Side-chain changes in a nanobody designed against a bacterial antitoxin

The starting design was a 120-residue nanobody (VHH) that had no reliably predicted position on its target, a bacterial antitoxin. All structures and effects on binding described here came from computation, and none was measured in an experiment.

Target sequence: MLRREYKLFKSVENRNALTVLYNREDYKIITTFMITEVTDFYLDVREALESVISGSMEEYAFDGNLLGIEIGKEITEVYFQFEEEILGGPCFIPTNELYKLVLEWKEMEDKMHRGEDIFPVILED

Starting nanobody sequence: QVQLVESGGGLVQAGGSLRLSCAASGFTDGDLLMAWFRRAPGKEREFVAYITIRGGTTEYTDSVKGRFTISRDHAKNTVSLQMNSLRPEDTAVYYCAKVFSEYGAVRQYWGQGTRVTVSA

Residues were numbered sequentially along each chain, not by an antibody scheme. Each round was compared with the baseline, meaning the best design up to that point.

Round 1 tested I53Y in the nanobody's CDR2. With the starting complex so uncertain, no contacts could be assigned to I53. The change was predicted to be harmless but brought no gain, and it was not kept. The larger, aromatic side chain left the nanobody's placement unresolved.

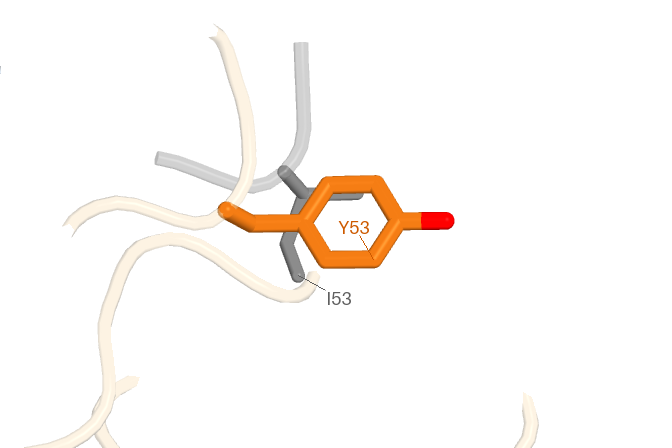
Close-up of I53Y, with the old side chain in gray and the new one in orange; target residues, blue in these views, were too distant to be drawn here. Only one of the repeated predictions is pictured each time, with dashes for its possible hydrogen bonds; a bond that most other predictions lack is treated as absent in the text.

In round 2, D29F replaced an acidic CDR1 residue, whose partners were likewise unknown, with a hydrophobic ring. The variant ranked worse and was dropped. It too lacked a dependable position on the target, so contacts could not explain the result.

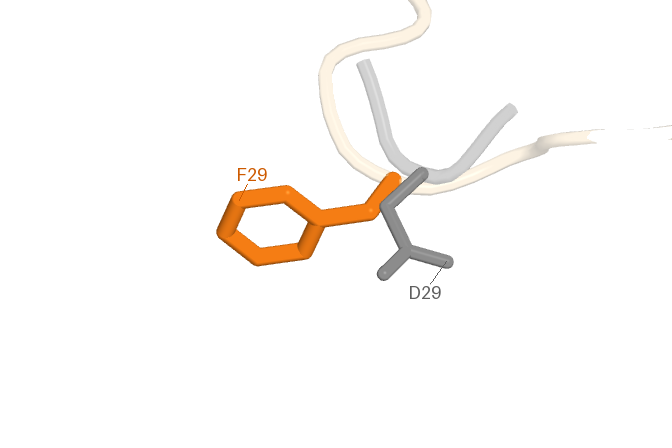
Close-up of D29F, with no target residue near enough to be drawn.

Round 3 moved to CDR3 with Y103E, exchanging a tyrosine of undefined contacts for a negatively charged side chain. This design was predicted to bind better and became the baseline. The nanobody now took up a defined position, in which E103 formed a salt bridge with target K7, lay against target F9 and made a backbone hydrogen bond to target T19. Pairing a carboxylate with the lysine probably helped to anchor the loop, something a neutral tyrosine could not do in the same way.

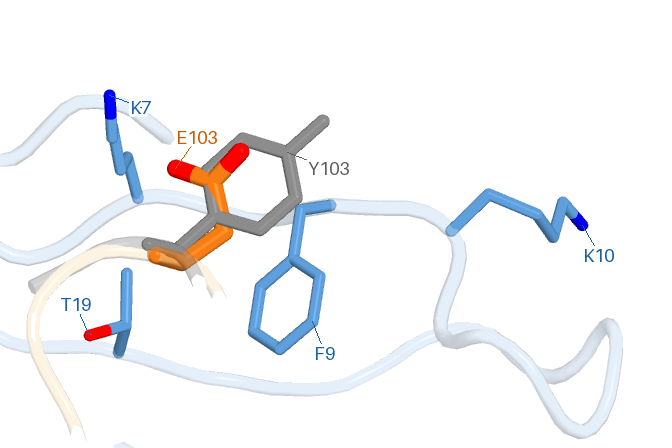
Y103E shown with target residues K7, F9, K10 and T19.

Round 4 made the change E102Y at the adjacent CDR3 position. The glutamate had rested on target F9 and hydrogen-bonded to the backbone of target V12. The modelled interface deteriorated, and E102 was retained. The variant could no longer be placed with confidence, which left no new contacts to interpret and suggested that this baseline's arrangement was easily disturbed.

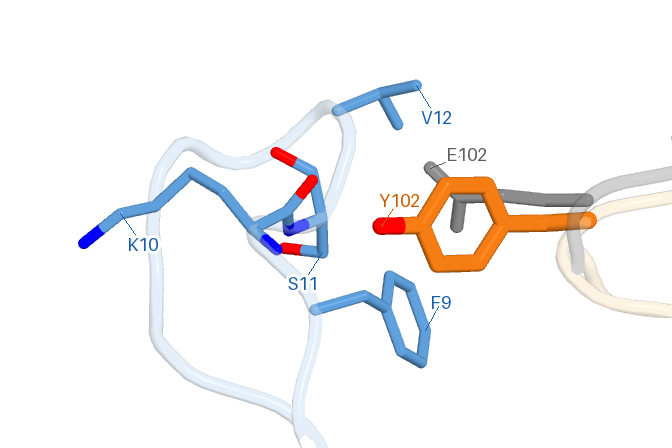
E102Y laid onto the earlier design's pose, beside target residues F9, K10, S11 and V12.

Round 5 introduced G55S at a CDR2 glycine that made no consistent contact with the target. The ranking was essentially unchanged, and the baseline stood. Serine found no steady partner either. Elsewhere, nanobody V106 stopped packing against target T32, apparently at little cost.

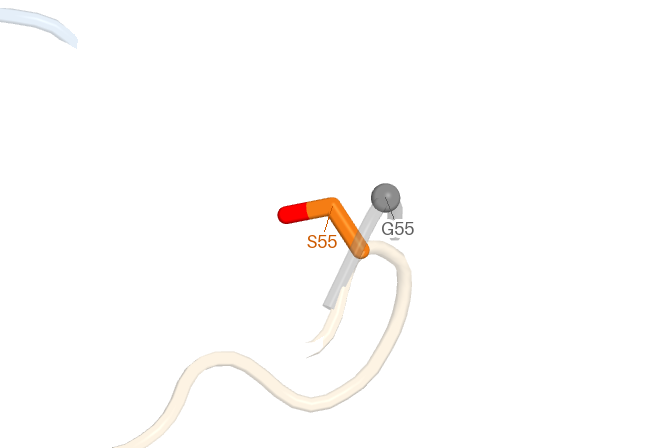
Close-up of G55S, with no target residue within drawing distance.

Round 6 combined Y50N+V99I. In CDR2, Y50 had lain against target F82, E83 and I86 and hydrogen-bonded to E83, while V99 in CDR3 had only grazed target L87. The pair was predicted to be helpful, and both changes were carried forward. N50 gave up I86 but kept the other contacts, including the hydrogen bond, and I99 reached target L66. In addition, nanobody L33 met target E83, and nanobody E59 settled against target F82 and hydrogen-bonded to the E83 backbone. The smaller residue at 50 may have let this target loop come closer, while the longer one at 99 added hydrophobic contact. Their separate contributions were not resolved.

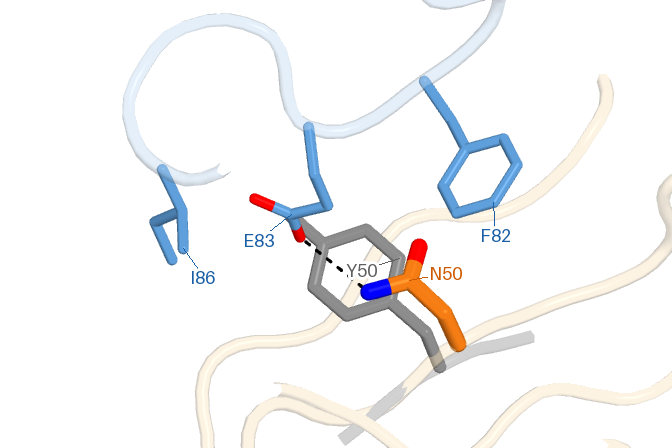
Y50N shown with target residues F82, E83 and I86.

In round 7, Q108I altered a CDR3 glutamine that sat against target L66. The resulting nanobody was predicted to bind more tightly and took over as the baseline. I108 kept the same partner, and nanobody I99 gained a contact with target F82. A leucine side chain offers no hydrogen bonds to an amide, so a branched hydrocarbon was plausibly the better match for this patch.

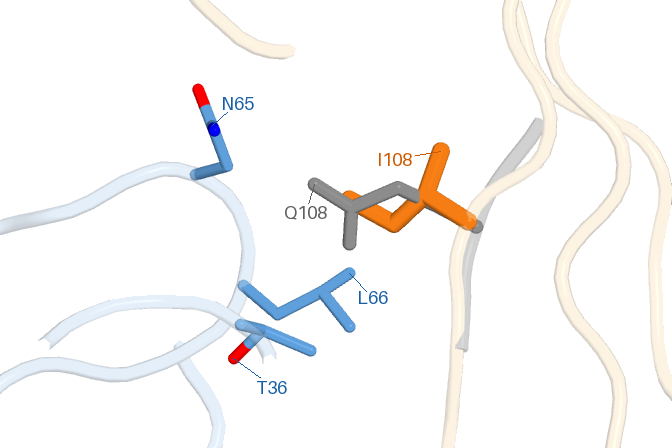
Q108I shown with target residues T36, N65 and L66.

Round 8 tested E102M+Y109W, both in CDR3. E102 had been touching target F9 and hydrogen-bonding to the target V12 backbone, and Y109 had leaned on target E13. The combination was predicted to be harmful and was set aside. M102 only brushed target F9 and K10, with no hydrogen bond, and W109 lay on target V12 instead of E13. Either looser contact at 102 or the bulkier ring at 109 could have been responsible.

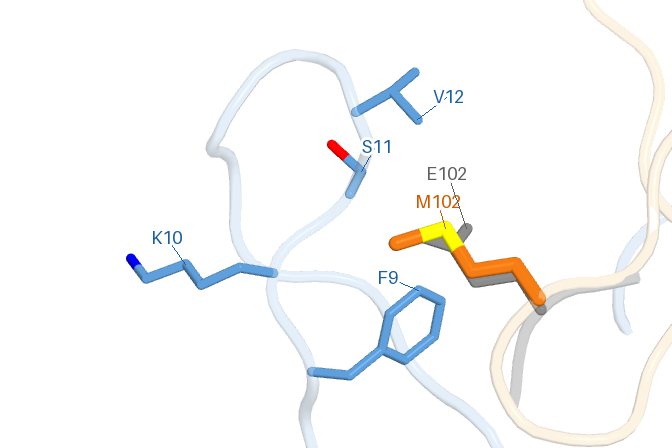
E102M shown with target residues F9, K10, S11 and V12.

Round 9 enlarged a CDR3 side chain with V106I. The valine had made a backbone hydrogen bond to target T32 and nestled against target F80 and L87. The variant ranked about level with the baseline, so valine stayed. Isoleucine preserved these interactions and also reached target L66. The site seemed to have room for an extra carbon without rewarding it.

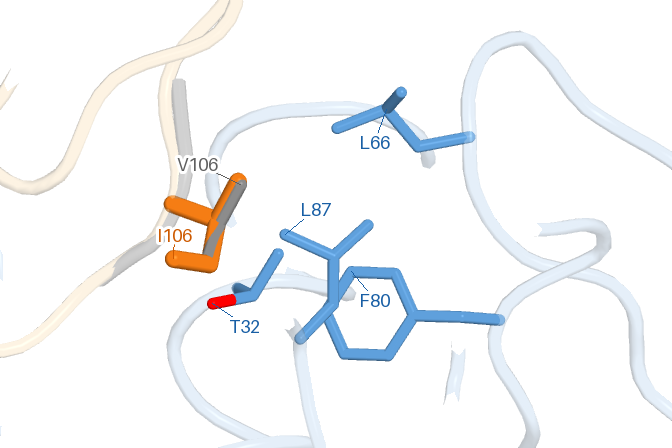
V106I shown with target residues T32, L66, F80 and L87.

In round 10, Y109F removed the hydroxyl from the CDR3 tyrosine that rested on target E13. Predicted binding hardly moved, and the change was not adopted. Phenylalanine met E13 as well, implying that this contact relied on the ring and had little need of the hydroxyl.

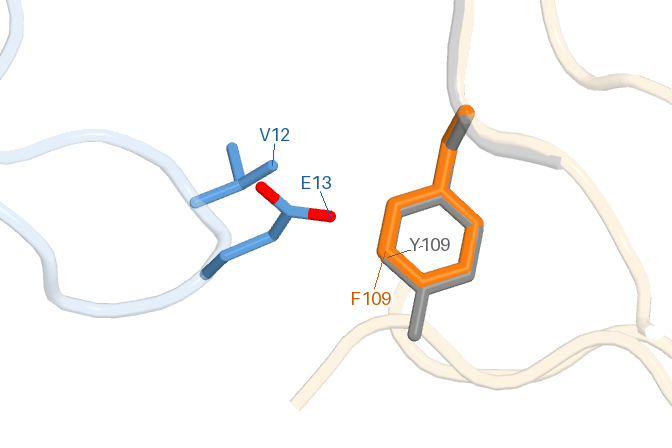
Y109F shown with target residues V12 and E13.

Round 11 tried F100L at a CDR3 position whose ring lay against target V12. The change was predicted to be harmless, though of no benefit, and F100 remained. Leucine made only glancing contact with V12, so close packing at this spot appeared to contribute little.

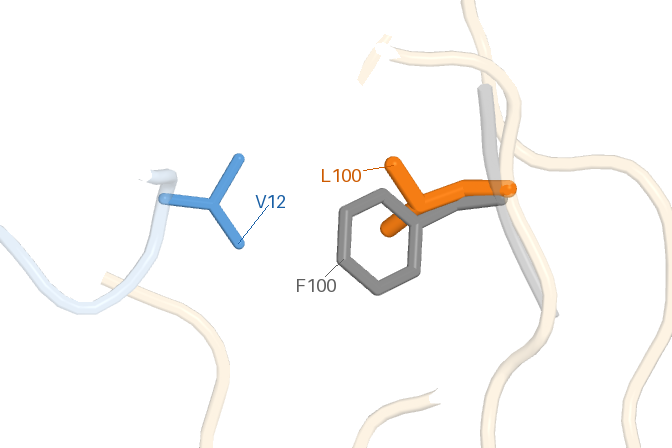
F100L shown with target residue V12.

Round 12 made CDR3 more negative through G104D+R107Q. G104 had scarcely reached target K28, and R107 had stretched across target F9 and I35. The modelled interface improved, and the baseline acquired both changes. D104 lay along K28 and formed a salt bridge with it, while Q107 kept I35 and let go of F9. The new charge pair was a plausible source of the gain, but removing a positive charge near the target's lysine-bearing strand might also have helped. Neither change was tested alone.

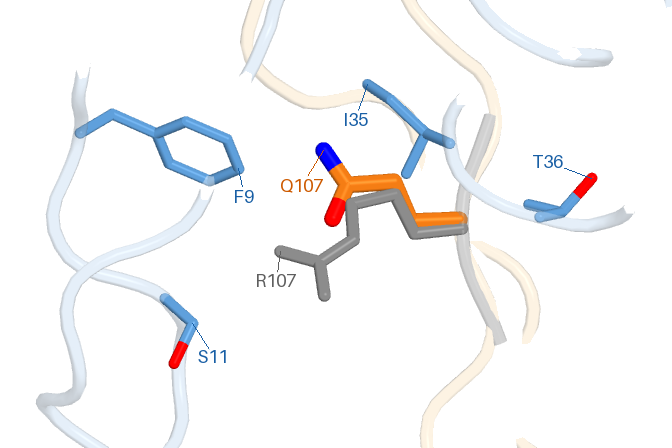
R107Q shown with target residues F9, S11, I35 and T36.

Round 13 paired R54K+E102Y. R54 in CDR2 had no stable target partner, and in the current baseline E102 in CDR3 merely skimmed target K10 and V12. The design ranked about the same and was not taken further. K54 also stayed out of steady contact, whereas Y102 covered target F9, S11 and V12 and hydrogen-bonded to the K10 backbone. However, nanobody E103 lost its salt bridge with target K7, and nanobody A105 lost contact with target T31. These gains and losses may have cancelled.

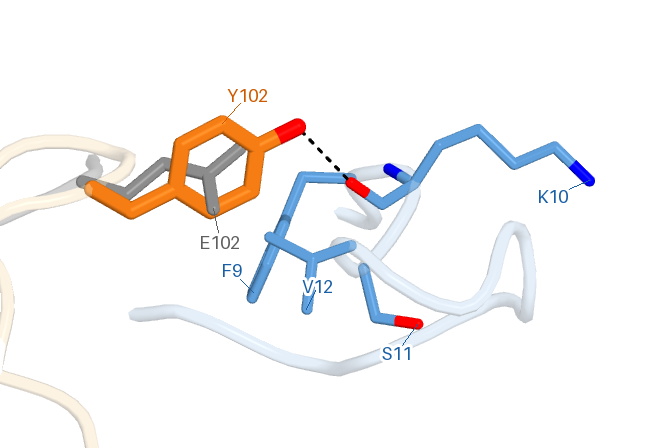
E102Y shown with target residues F9, K10, S11 and V12.

Round 14 tested G30N+E102Y, changing a CDR1 glycine with no lasting target contact along with the same lightly engaged glutamate. Predicted binding was again similar to that of the baseline, which was kept. N30 gained no regular partner. Y102 reproduced its contacts from the previous round, accompanied by the same losses at nanobody E103 and A105, which pointed to little influence from position 30.

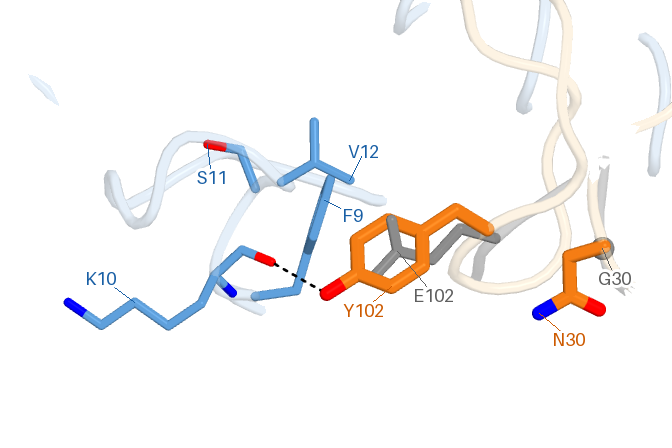
Close-up of G30N+E102Y with target residues F9, K10, S11 and V12.

In round 15, N50Y+R54K restored the original tyrosine at one CDR2 position and exchanged basic residues at another. N50 had been touching and hydrogen-bonding to target E83, while R54 lacked a steady contact. This variant was predicted to bind more weakly and was rejected. Y50 kept the hydrogen bond and lay against target F82 and E83, and K54 remained unengaged. Nanobody E59, though, lost its contact with F82 and its hydrogen bond to the E83 backbone, along with its potentially repulsive closeness to the E83 carboxylate. This mirrored round 6 and suggested that a bulky ring at 50 kept E59 from the target loop, although the effect of N50Y was not isolated.

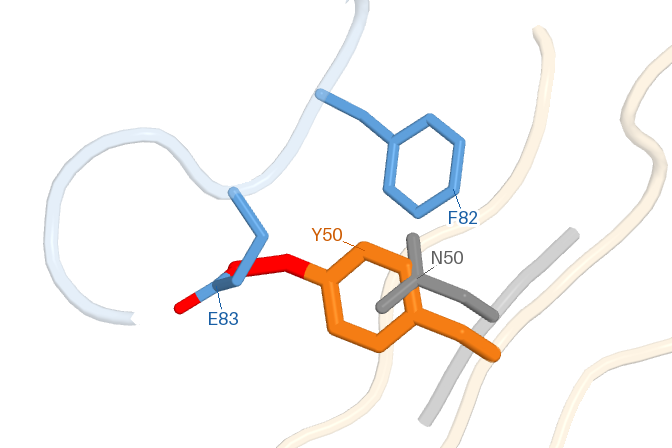
N50Y shown with target residues F82 and E83.

Round 16 examined E102Y by itself, replacing the CDR3 glutamate that lightly touched target K10 and V12. The modelled interface was neither better nor worse, and glutamate was retained. Y102 once more spread over target F9, S11 and V12 and bonded to the K10 backbone, showing that additional contacts need not raise the ranking. The same change had been predicted to be harmful in round 4. Its effect therefore depended on the rest of the design, perhaps because the interactions acquired since then held the nanobody in place.

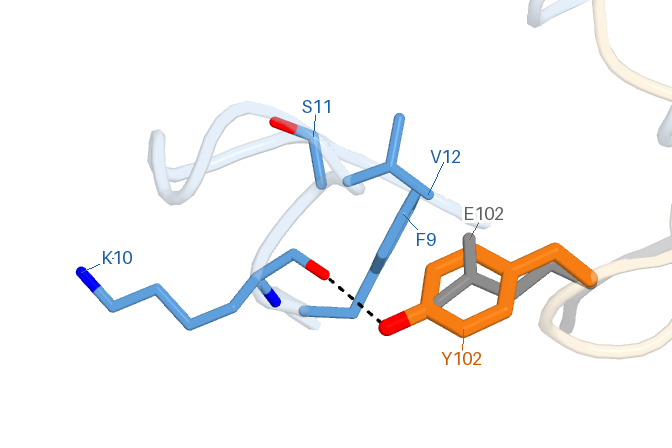
Close-up of E102Y beside target residues F9, K10, S11 and V12.

Round 17 placed tyrosines in CDR2 and CDR3 with N50Y+Q107Y. N50 had contacted target E83 through packing and a hydrogen bond, and Q107 had rested on target I35. The variant ranked worse, leaving the baseline in place. Both tyrosines kept those interactions, with Y50 adding target F82 and Y107 adding target F9 and a hydrogen bond to target T19. Yet the nanobody shifted as a whole: its L32 met target I86, while its E59 and framework residues F37 and F47 all came away from F82. Disturbing the packing around F82 probably outweighed the local gains, though the loss could not be assigned to either tyrosine alone.

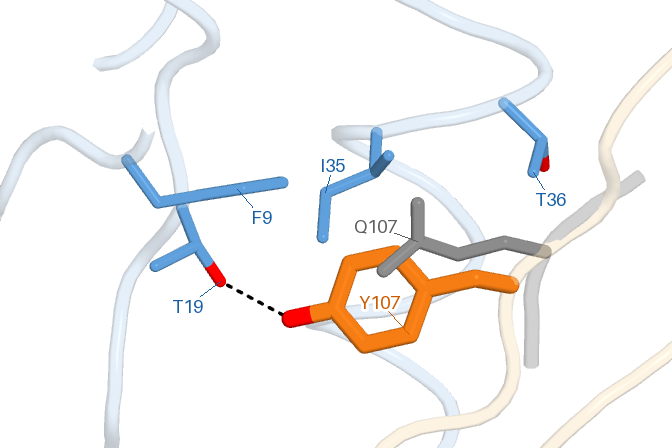
Q107Y shown with target residues F9, T19, I35 and T36.

The best design overall was the one from round 12, carrying Y50N+V99I+Y103E+G104D+R107Q+Q108I. It ranked far better than the starting nanobody, and its interface was predicted with moderate confidence.

Final nanobody sequence: QVQLVESGGGLVQAGGSLRLSCAASGFTDGDLLMAWFRRAPGKEREFVANITIRGGTTEYTDSVKGRFTISRDHAKNTVSLQMNSLRPEDTAVYYCAKIFSEEDAVQIYWGQGTRVTVSA

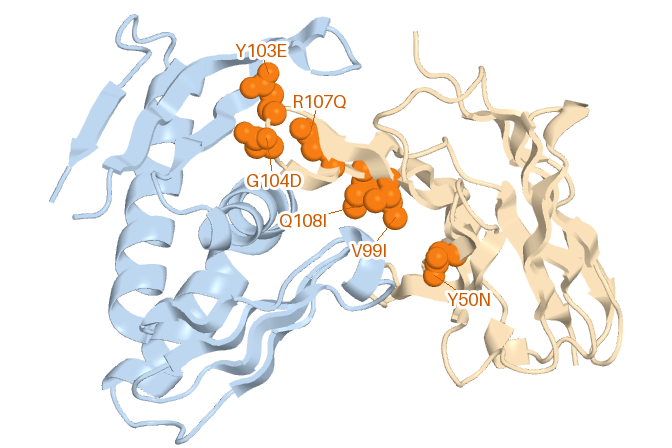
The whole final complex, with the target in pale blue, the nanobody in pale orange and the side chains that differ from the start as orange spheres.

Taken together, the predictions favored a binder whose CDR3 supplied both negative charge and hydrophobic packing. Acidic residues at nanobody positions 103 and 104 paired with target K7 and K28, with the clearest evidence for E103; D104 arrived together with a neutral glutamine at 107, which lay on target I35. Branched aliphatic residues at 99, 106 and 108 suited the patch formed by target L66, F80, F82 and L87, and valine or isoleucine served about equally at 106. At 50, the favored designs had a small polar side chain that hydrogen-bonded to target E83, while nanobody L33, F37, F47 and E59 gathered around target F82.

The predictions argued against phenylalanine at nanobody position 29, the combinations that returned tyrosine to 50, and methionine at 102 together with tryptophan at 109. Tyrosine at 102 was neutral at best, and the changes tried at 30, 53, 54, 55 and 100 showed no advantage, nor did phenylalanine at 109. Above all, they favored matching the target's K7 and K28 with acids and its hydrophobic patch with compact nonpolar side chains, while avoiding added bulk that disturbed the packing around its F82.